An antibody Fv against a Nocardioides histidine phosphatase family protein

The surface this antibody covers runs from an acidic face of a helix, through a loop with exposed backbone, to neighbouring strands that display a leucine and a histidine. It belongs to a histidine phosphatase family protein from Nocardioides, and the sequence shown may be just one domain of that protein. Binding was never measured, so every structure and outcome here comes from a prediction model.

Target sequence: MGQVVVVRHGQASFGAEDYDVLSGTGEEQARVVGRALAHLEPDLVVHGSLRRQRHTAELAADAAGWSAPLHEDRRWDELDQFAQFATIEAVPDESDAVAFQRWYEAAMGRWSGGEHDDDYTESYAAFHDRAAAALADVAGAGTVVVASSGGPISALVTQLLAGGPATYARLLPTTVNTGVTRIVSGRSGLTLVAYNEHQHLPAEMITYR

Starting heavy and light variable domains: VH: EVQLVESGGGLVQPGKSLKLSCEASGFTFSSYDMHWVRQAPGRGLESVAYIRFSGKVTKYADAVKGRFTVSRDNAKNLLFLQMNILKSEDTAMYYCARLDSVIDYWGQGTMVTVSS VL: DIQMTQSPSSLPASLGDRVTINCQASQDILPFLNWYQQKPGKAPKLLIYYSSNLADGVPSRFSGSGSGRDSSFTISSLESEDIGSYYCQQSLKHLFTFGPGTKLEIK

The two are predicted to dock like this:
């Protein structure tokens, strides 16, 4: 029986020109989750191509004392949904929170609805498909730890719960930096057994960005 | 340009010690895991040791466990292999290699000959 | 340790030939299988990583494929500069292990 343990990257740098760099808090979150998961002794550690994902995997593995190789798979990368949405419809004044939220909800509905897939660099279906493929490729590799992001985690959890776009939209904002999602692999397939565990973090280190 | 330059090889008697060095340049050394790989004359490639970018995690081939120690000085961009209790079987070209998910760059090697 | 085997151990071939080298692991390792070329007197060079991806600057005549425990490396049309030894290597688990090598010669 295999398991895939997916960790959301640590907190990214706030306000920095290089947002893809972990903050000091993000680095410590990665070390804390590494120590909390040390007992897993994974056969494989995977991360996407984003620096915040790679650095989270590196710091966690080092803190945990894991000797497993780290491997990059871009299918675990976050998708910048906002950037795609903004190219389709003009963003309302960001100071008007109600208008912004309505715009975002409409944009999410359009993107996930499937009728406009050709308008997007990466459609909802394509994004969910690549996450599923990435999971499938490691599901039989014993114990696997993955450092990824809220998007891929929410896509996978949505699929494992047989949910649709509404499920995805509700999960996405809830992911905690270094939150732990556990998936077990057996002969009957993949089963979600835990979502977004973060008891390894003290209260002041619980962040969502 | 990535460069890895090994040094410290030579002729040594069985049972003695030797320390190899590898100087790295052209990349941020402290961000990469490193390997030592050896090749006996006329033979294939054999992994010897692995060290994590922080230096905190190491792994060794069974043939060298307890005799060899890999270490690194990230401030000086240096990788080391301390080889104790050398045997004739340790005669090989020793390569320093960088790991970026896979071994992507190799040095030119330094030759170690263990003979009485 | 994951044991790696290669066949053939020695491969004489003519310029322009399609050349195939096989590699087998003691367990399922894909896609974590890489191919290296070592020209005489030189350090090894990465050609193929993760079973089928060409490393930067590697000519398109080189390719890799495989499933499960079995992998192959192909040169579609042999050139004189392709002389050397070829090694498969698993990168699923430390320590990474290499196949015994295939010596490619022009006949």
């Amino acid at each position: 029986m295999g398991q895939v343990v997916v960790v959301r990257h640590g907190q990214a740098s706030f306000g920095a020109e290089d947002y893809d760099v972990l903050s000091g808090t993000g680095e410590e979150q990665a070390r804390v989750v590494g120590r909390a998961l040390a007992h897993l002794e994974p056969d494989l550690v995977v991360h996407g191509s984003l620096r915040r994902q790679r650095h989270t995997a590196e710091l966690a593995a080092d803190a945990a004392g894991w000797s497993a190789p780290l491997h990059e798979d871009r299918r675990w990368d976050e998708l910048d949904q906002f950037a795609q949405f903004a190219t389709i419809e003009a963003v309302p004044d960001e100071s008007d929170a109600v208008a912004f939220q309505r715009w975002y909800e409409a944009a999410m509905g359009r993107w996930s609805g499937g009728e406009h897939d050709d308008d997007y660099t990466e459609s909802y279906a394509a994004f969910h498909d690549r996450a599923a493929a990435a999971l499938a490729d490691v599901a039989g590799a014993g114990t696997v730890v993955v450092a990824s992001s809220g998007g891929p985690i929410s896509a996978l959890v949505t699929q494992l719960l047989a949910g649709g776009p509404a499920t995805y939209a509700r999960l996405l904002p809830t992911t905690v930096n270094t939150g732990v999602t556990r998936i077990v692999s057996g002969r009957s397939g993949l089963t979600l057994v835990a979502y977004n565990e973060h008891q390894h973090l003290p209260a002041e280190m619980i962040t969502y960005r | 340009e990535v460069q890895l330059v090994e040094s410290g090889g030579g002729l040594v008697q069985p049972g003695k010690s030797l320390k190899l060095s590898c100087e790295a340049s052209g990349f941020t050394f402290s961000s990469y895991d490193m390997h030592w790989v050896r090749q006996a004359p006329g033979r294939g490639l054999e992994s010897v040791a692995y060290i994590r970018f922080s230096g905190k995690v190491t792994k060794y081939a069974d043939a060298v466990k307890g005799r060899f120690t890999v270490s690194r000085d990230n401030a000086k961009n240096l990788l080391f292999l301390q080889m104790n209790i050398l045997k004739s079987e340790d005669t090989a070209m020793y390569y320093c290699a960088r790991l970026d998910s896979v071994i992507d760059y190799w040095g030119q090697g330094t030759m170690v000959t263990v003979s009485s | 340790d994951i044991q790696m085997t290669q066949s053939p151990s020695s491969l004489p071939a003519s310029l322009g030939d399609r050349v195939t080298i096989n590699c087998q692991a003691s367990q399922d390792i894909l896609p974590f299988l890489n191919w290296y070329q070592q020209k005489p007197g030189k350090a090894p060079k990465l050609l193929i990583y993760y079973s089928s991806n060409l490393a930067d600057g590697v000519p398109s005549r080189f390719s890799g494929s495989g499933s499960g425990r079995d992998s192959s490396f192909t040169i579609s049309s042999l050139e004189s500069e392709d002389i050397g030894s070829y090694y498969c290597q698993q990168s699923l688990k430390h320590l990474f292990t290499f196949g015994p090598g295939t010596k490619l010669e022009i006949k």

Numbering runs sequentially along each chain and follows no antibody scheme. Antibody residues are marked heavy or light, and all others belong to the target.

At the start, heavy CDR-H2 lies along the helix and loop, touching Glu58, Asp62 and the stretch from Gly65 to Ser67. The light chain meets Asp43, Leu44, Ala68, Pro69 and His71. Each mutant is made from, and compared with, the best design so far, called the baseline.

Problem. Light Phe32 packs against Leu44 and His71, and the backbone of light Ser91 hydrogen-bonds to His71. What happens when light Phe32Tyr and light Ser91Asn are made together?

Solution. The pair is predicted to strengthen binding and enters the baseline. Tyrosine keeps the ring's packing, and asparagine keeps the backbone bond, which needs no particular side chain. These unchanged contacts do not explain the gain, and neither replacement can be credited separately.

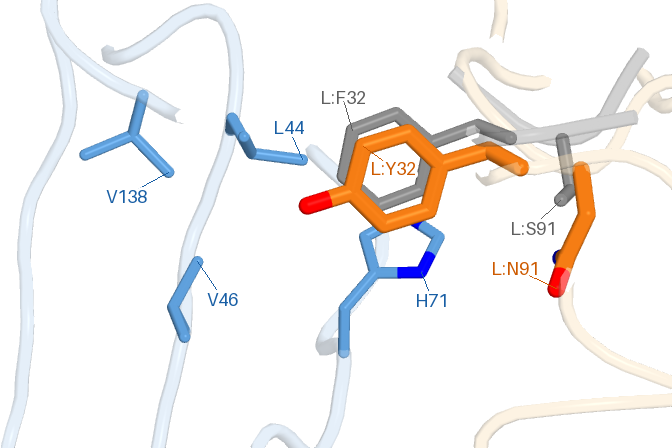
Light Phe32Tyr and Ser91Asn with Leu44, Val46, His71 and Val138; in the close-ups, old side chains are gray, new ones orange and target residues blue. These views use one predicted model apiece and draw its polar contacts as dashes; the text goes by what most predictions agree on, which may be fewer bonds.

Problem. Light His94, in CDR-L3, rests on Pro69. How does light His94Leu fare?

Solution. It is inferior by the score and is dropped. Leucine still touches Pro69, and light Leu92 now packs on Leu44. Proline often stacks well against flat rings, so a branched side chain may make a poorer partner.

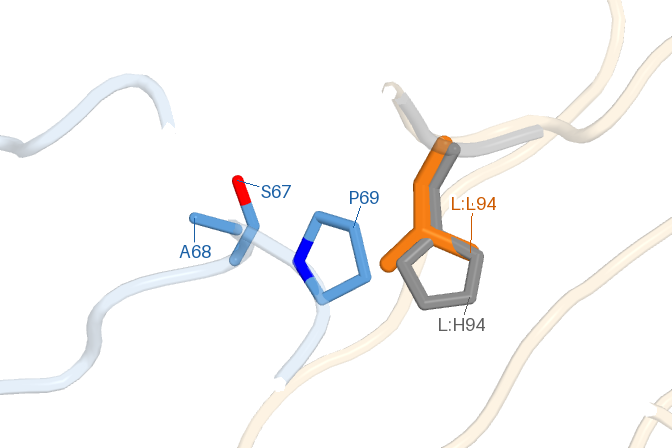
Light His94Leu with Ser67, Ala68 and Pro69.

Problem. Heavy Ser31 grazes Glu58, while heavy Ser54 hydrogen-bonds to Asp62. What follows from heavy Ser31Ile with heavy Ser54Gly?

Solution. Predicted binding weakens sharply, and the model cannot place the antibody reliably. Glycine has no hydroxyl to offer Asp62, and isoleucine brings a hydrophobic group near an acid. Either could be responsible.

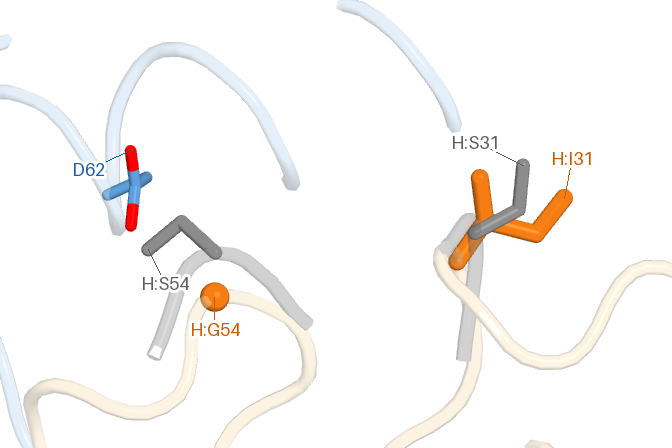
Heavy Ser31Ile and Ser54Gly with Asp62.

Problem. Heavy Arg52 lies against Ala61 and Asp62 and hydrogen-bonds to the Trp66 backbone. Heavy Ser101 only brushes His47, Leu70, His71 and Glu72. What do heavy Arg52Ile and heavy Ser101Lys do together?

Solution. This mutant is far inferior by the score. The antibody adopts a different pose, in which the lysine forms a salt bridge with Glu72 and the isoleucine just reaches Leu44. Isoleucine cannot replace arginine's side-chain hydrogen bond, which may have anchored the old pose, though the lysine could also drive the move.

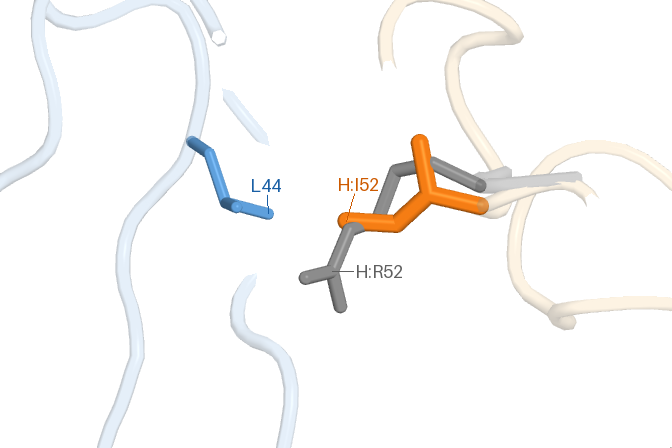
Heavy Arg52Ile with Leu44, the old antibody laid onto the new pose.

Problem. Light Pro31, in CDR-L1, has no consistent contact with the target. Does light Pro31Lys matter?

Solution. The model predicts stronger binding, and the replacement joins the baseline. Lysine makes no consistent contact either, so any explanation is indirect. Removing proline may relax the loop beside light Tyr32, or positive charge may suit the acidic surface from a distance.

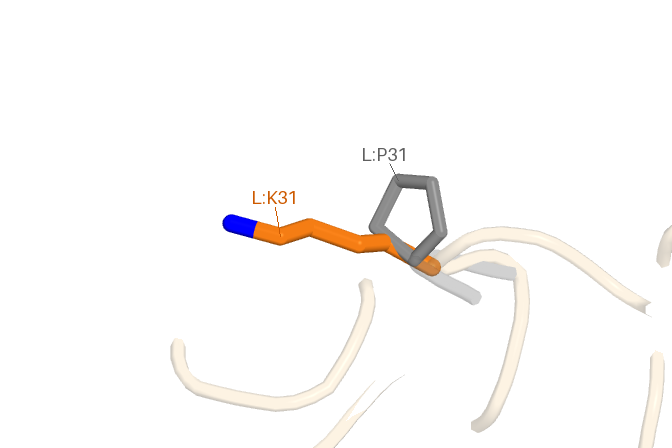
Light Pro31Lys, with no target residue close enough to be drawn.

Problem. Light Leu92 skims Asp43, Leu44, Pro69 and His71. What is the effect of light Leu92Asn?

Solution. The score hardly moves, and the baseline keeps leucine. Asparagine skims the same residues, suggesting that this position is too loosely engaged for polarity to matter much.

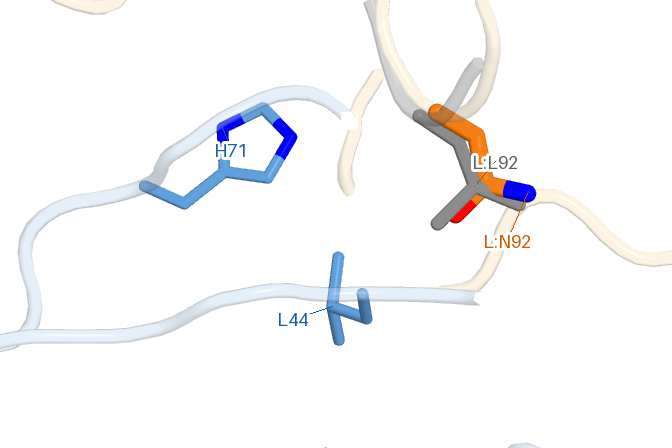
Light Leu92Asn with Leu44 and His71.

Problem. In the baseline that now carries light Lys31, light His94 still sits on Pro69. How does light His94Leu behave in this setting?

Solution. Once more it is predicted to weaken binding. Leucine retains the Pro69 contact, so the repeated loss supports the idea that the side chain's shape or chemistry matters beyond simply touching.

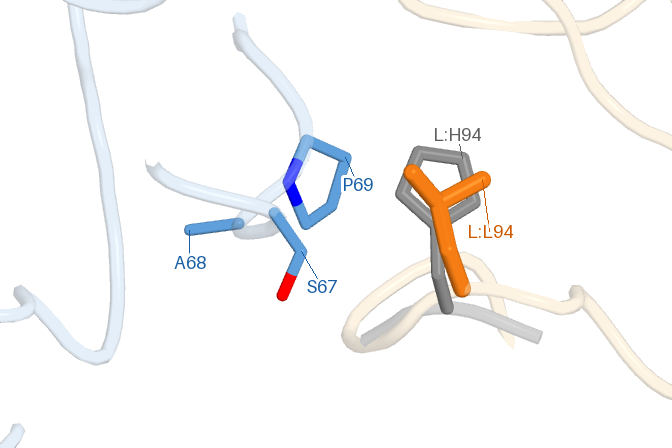
Light His94Leu with Ser67, Ala68 and Pro69.

Problem. Light Tyr32 packs against Leu44 and His71. What comes of light Tyr32His?

Solution. By the score, the mutant is greatly inferior. Histidine touches both residues, but light Tyr50 loses its hydrogen bond and its packing with His71. A more polar side chain may suit the spot beside Leu44 poorly and unsettle the surrounding fit.

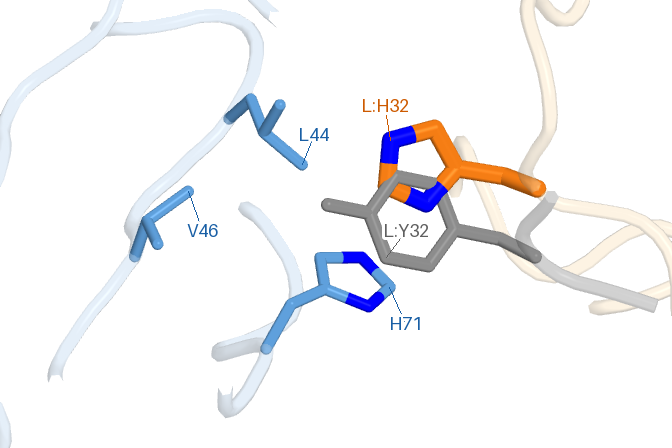
Light Tyr32His with Leu44, Val46 and His71.

Problem. Heavy Ser101, in CDR-H3, lightly touches His47, Leu70, His71 and Glu72. How does heavy Ser101Tyr compare?

Solution. Binding is predicted to weaken, so serine stays. Tyrosine packs against His47, Arg54, Leu70 and His71, yet the added contact brings no benefit. The ring may crowd a space better suited to a small residue.

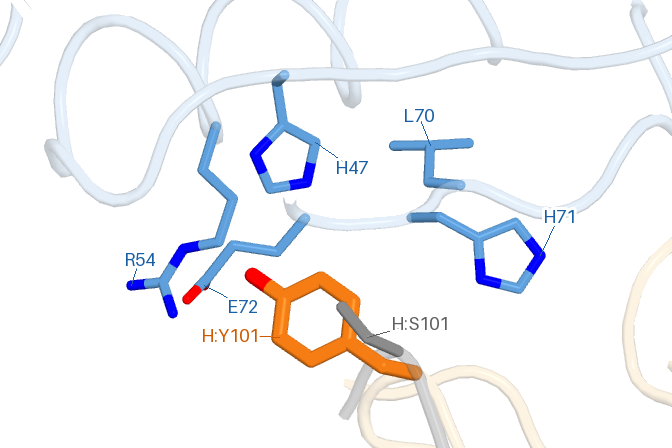
Heavy Ser101Tyr with His47, Arg54, Leu70, His71 and Glu72.

Problem. Heavy Phe53 lies across Glu58 and Asp62, and light Lys93 now only grazes Asp43 and Pro69. What results from heavy Phe53Arg with light Lys93Val?

Solution. Together they are predicted to weaken binding greatly. Arginine forms a salt bridge with Glu58, but approaches the like-charged Arg54 and gives up the packing on Asp62. Valine brushes only Pro69, and light Asn91 stops packing on His71. New hydrogen bonds from heavy Arg52 to the Ala68 backbone and heavy Ser101 to the Glu72 backbone do not compensate. Losing the ring or the lysine's charge could each contribute.

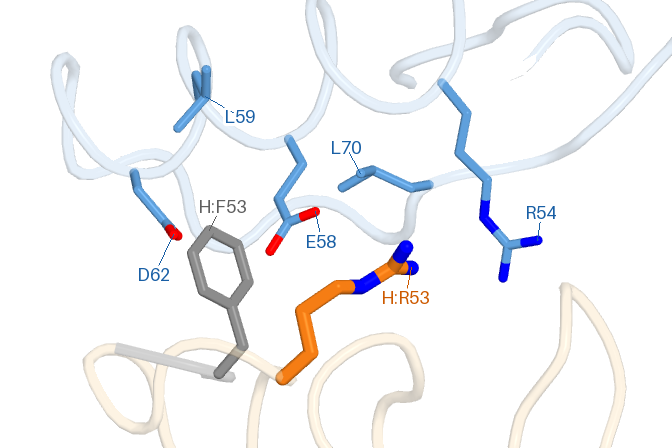
Heavy Phe53Arg with Arg54, Glu58, Leu59, Asp62 and Leu70.

Problem. Heavy Asp100, in CDR-H3, makes no lasting contact with the target. What does the charge reversal heavy Asp100Arg do?

Solution. It is superior by the score and becomes part of the baseline. The arginine packs against Arg54 despite their like charges, and neighbouring heavy Ser101 gains a hydrogen bond to the Glu72 backbone. Arginines can stack through their flat ends, and trading an acid for a base may also suit the nearby acidic residues. These benefits could outweigh the repulsion.

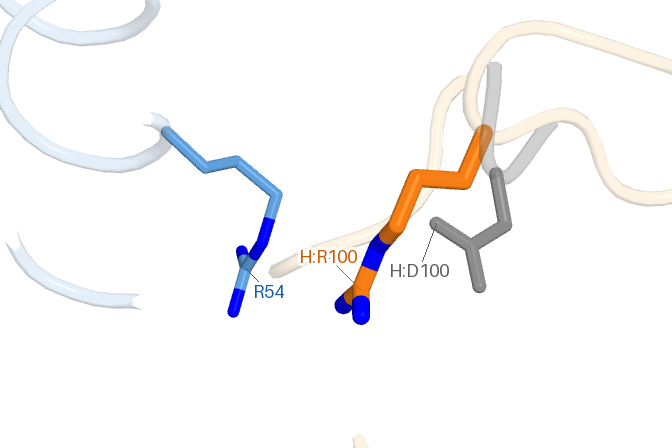
Heavy Asp100Arg with Arg54.

Problem. Heavy Lys56 forms a salt bridge with Asp62. What happens with heavy Lys56Asn?

Solution. Predicted binding is essentially unchanged, and lysine is retained. Asparagine hydrogen-bonds to Asp62 and packs against it, so a neutral donor appears able to stand in for the charge.

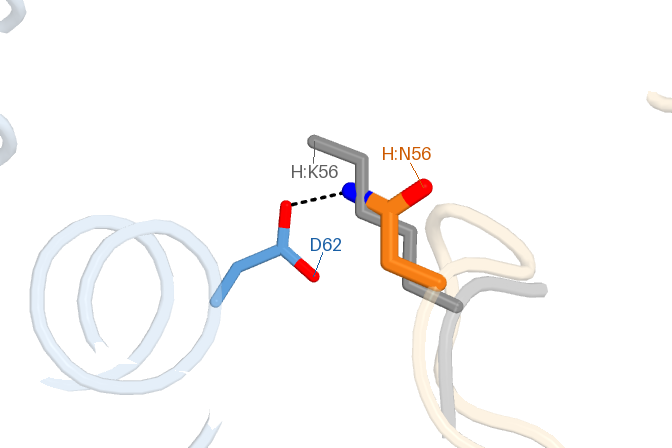
Heavy Lys56Asn with Asp62.

Problem. Light Leu30 just reaches Asp137 and Ala141. How does light Leu30Ile fare?

Solution. The mutant scores level with the baseline and is not carried forward. Isoleucine makes the same glancing contacts, as might be expected of a similar side chain at the rim.

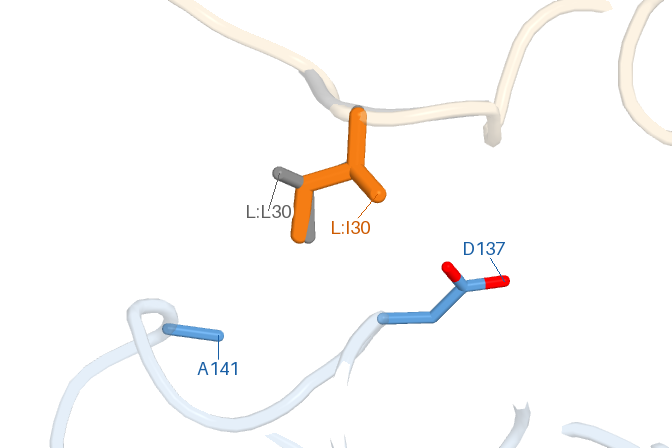
Light Leu30Ile with Asp137 and Ala141.

Problem. The ring of heavy Phe53 rests on Glu58 and Asp62. What is the effect of heavy Phe53Tyr?

Solution. Little changes by the score, so phenylalanine remains. Tyrosine preserves the packing and adds hydrogen bonds to Asp62 and the Glu58 backbone. These may merely repay the cost of taking polar groups out of water.

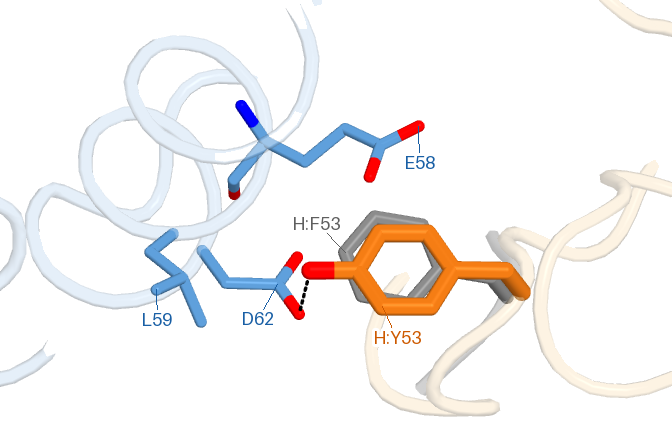
Heavy Phe53Tyr with Glu58, Leu59 and Asp62.

Problem. Heavy Arg52 hydrogen-bonds to the Trp66 backbone, and light His94 packs on Pro69. What follows from heavy Arg52Trp with light His94Val?

Solution. A large drop in binding is predicted, and the pose shifts. Tryptophan packs on Ala61, Asp62 and Trp66 without making the backbone bond, while valine stays on Pro69. Heavy Phe53 loses Asp62, and light Tyr50 loses its hold on His71. Both replacements remove a plausibly useful feature, so their shares cannot be separated.

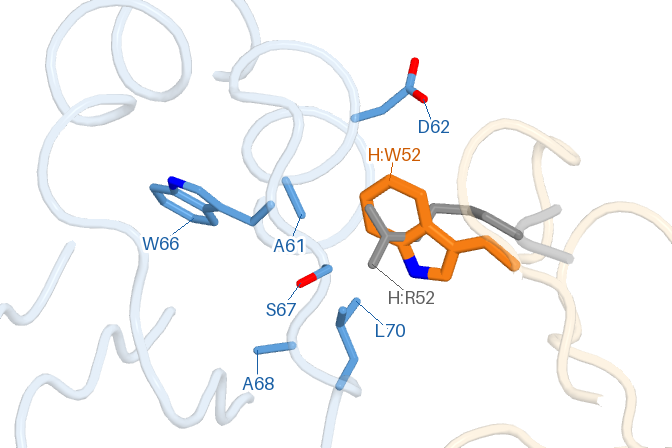
Heavy Arg52Trp with Ala61, Asp62, Trp66, Ser67, Ala68 and Leu70.

Problem. With heavy Arg52 bonded to the Trp66 backbone in the baseline, what does heavy Arg52Tyr do on its own?

Solution. The result is far inferior by the score, and no dependable pose emerges. This single replacement shows the position's importance in the model. Arginine's reach, charge and hydrogen bonding probably supply something that isoleucine, tryptophan and tyrosine cannot.

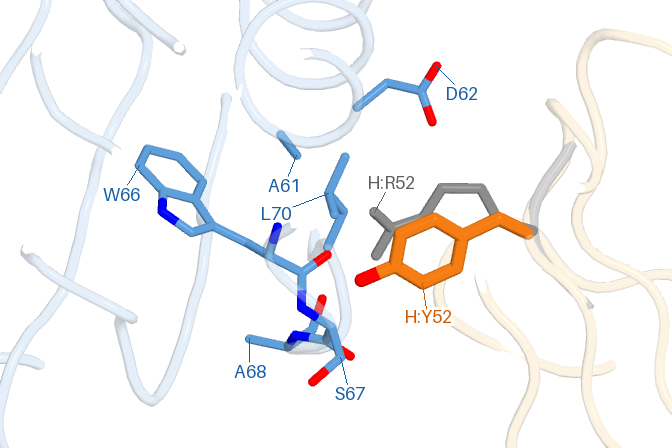
Heavy Arg52Tyr with Ala61, Asp62, Trp66, Ser67, Ala68 and Leu70, the mutant laid onto the earlier design's pose.

Problem. Light Tyr32 touches Leu44 and His71, and light His94 touches Pro69. How do light Tyr32Leu and light His94Phe fare together?

Solution. Predicted binding stays about the same, and the baseline stands. Leucine packs on His71 but not Leu44, while phenylalanine covers Ala68 as well as Pro69. Light Tyr50 loses its hydrogen bond to His71 and gains packing on Glu72, and light Asn91 stops packing on His71. The result fits a preference for hydrophobic character at light 32 and a ring at light 94, although a gain at one could hide a loss at the other.

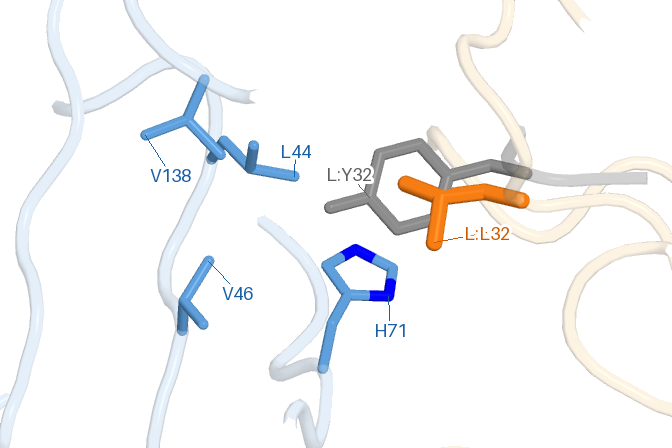
Light Tyr32Leu with Leu44, Val46, His71 and Val138.

The best design overall carries light Pro31Lys, Phe32Tyr and Ser91Asn, together with heavy Asp100Arg. It is far superior to the start by the score, and its interface is predicted with confidence.

Final heavy and light variable domains: VH: EVQLVESGGGLVQPGKSLKLSCEASGFTFSSYDMHWVRQAPGRGLESVAYIRFSGKVTKYADAVKGRFTVSRDNAKNLLFLQMNILKSEDTAMYYCARLRSVIDYWGQGTMVTVSS VL: DIQMTQSPSSLPASLGDRVTINCQASQDILKYLNWYQQKPGKAPKLLIYYSSNLADGVPSRFSGSGSGRDSSFTISSLESEDIGSYYCQQNLKHLFTFGPGTKLEIK

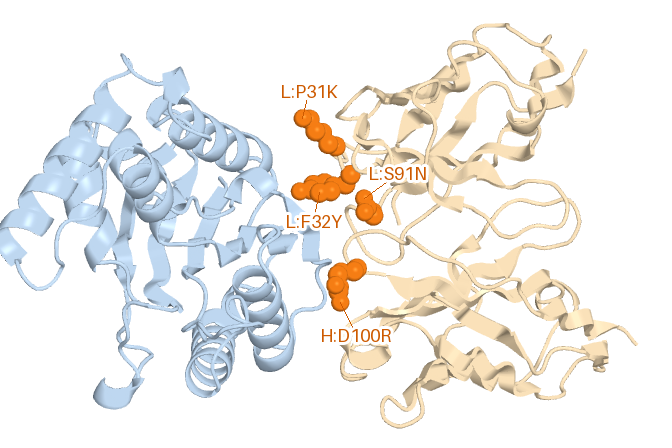
The whole final complex, with the target pale blue, the antibody pale orange and the side chains that differ from the start as orange spheres.

Along the target's helix and loop, the predictions favor arginine at heavy 52, bonded to the Trp66 backbone, and phenylalanine or tyrosine at heavy 53, across Glu58 and Asp62. Asp62 also takes hydrogen bond donors: lysine or asparagine at heavy 56, and serine at heavy 54, though that serine is never tested alone. In CDR-H3, they favor arginine at heavy 100 against Arg54, with a small serine at heavy 101 bonding to the backbone of Leu70 and Glu72.

On the light chain, the predictions favor enclosing His71 with Tyr32, Tyr50 and Asn91, and covering Pro69 with Phe96 and a ring at position 94. Lysine is preferred to proline at light 31, while light 30 and 92 tolerate the replacements tried. The changes to avoid are replacing heavy Arg52, putting a bulky ring at heavy 101, and placing histidine at light 32 or leucine at light 94.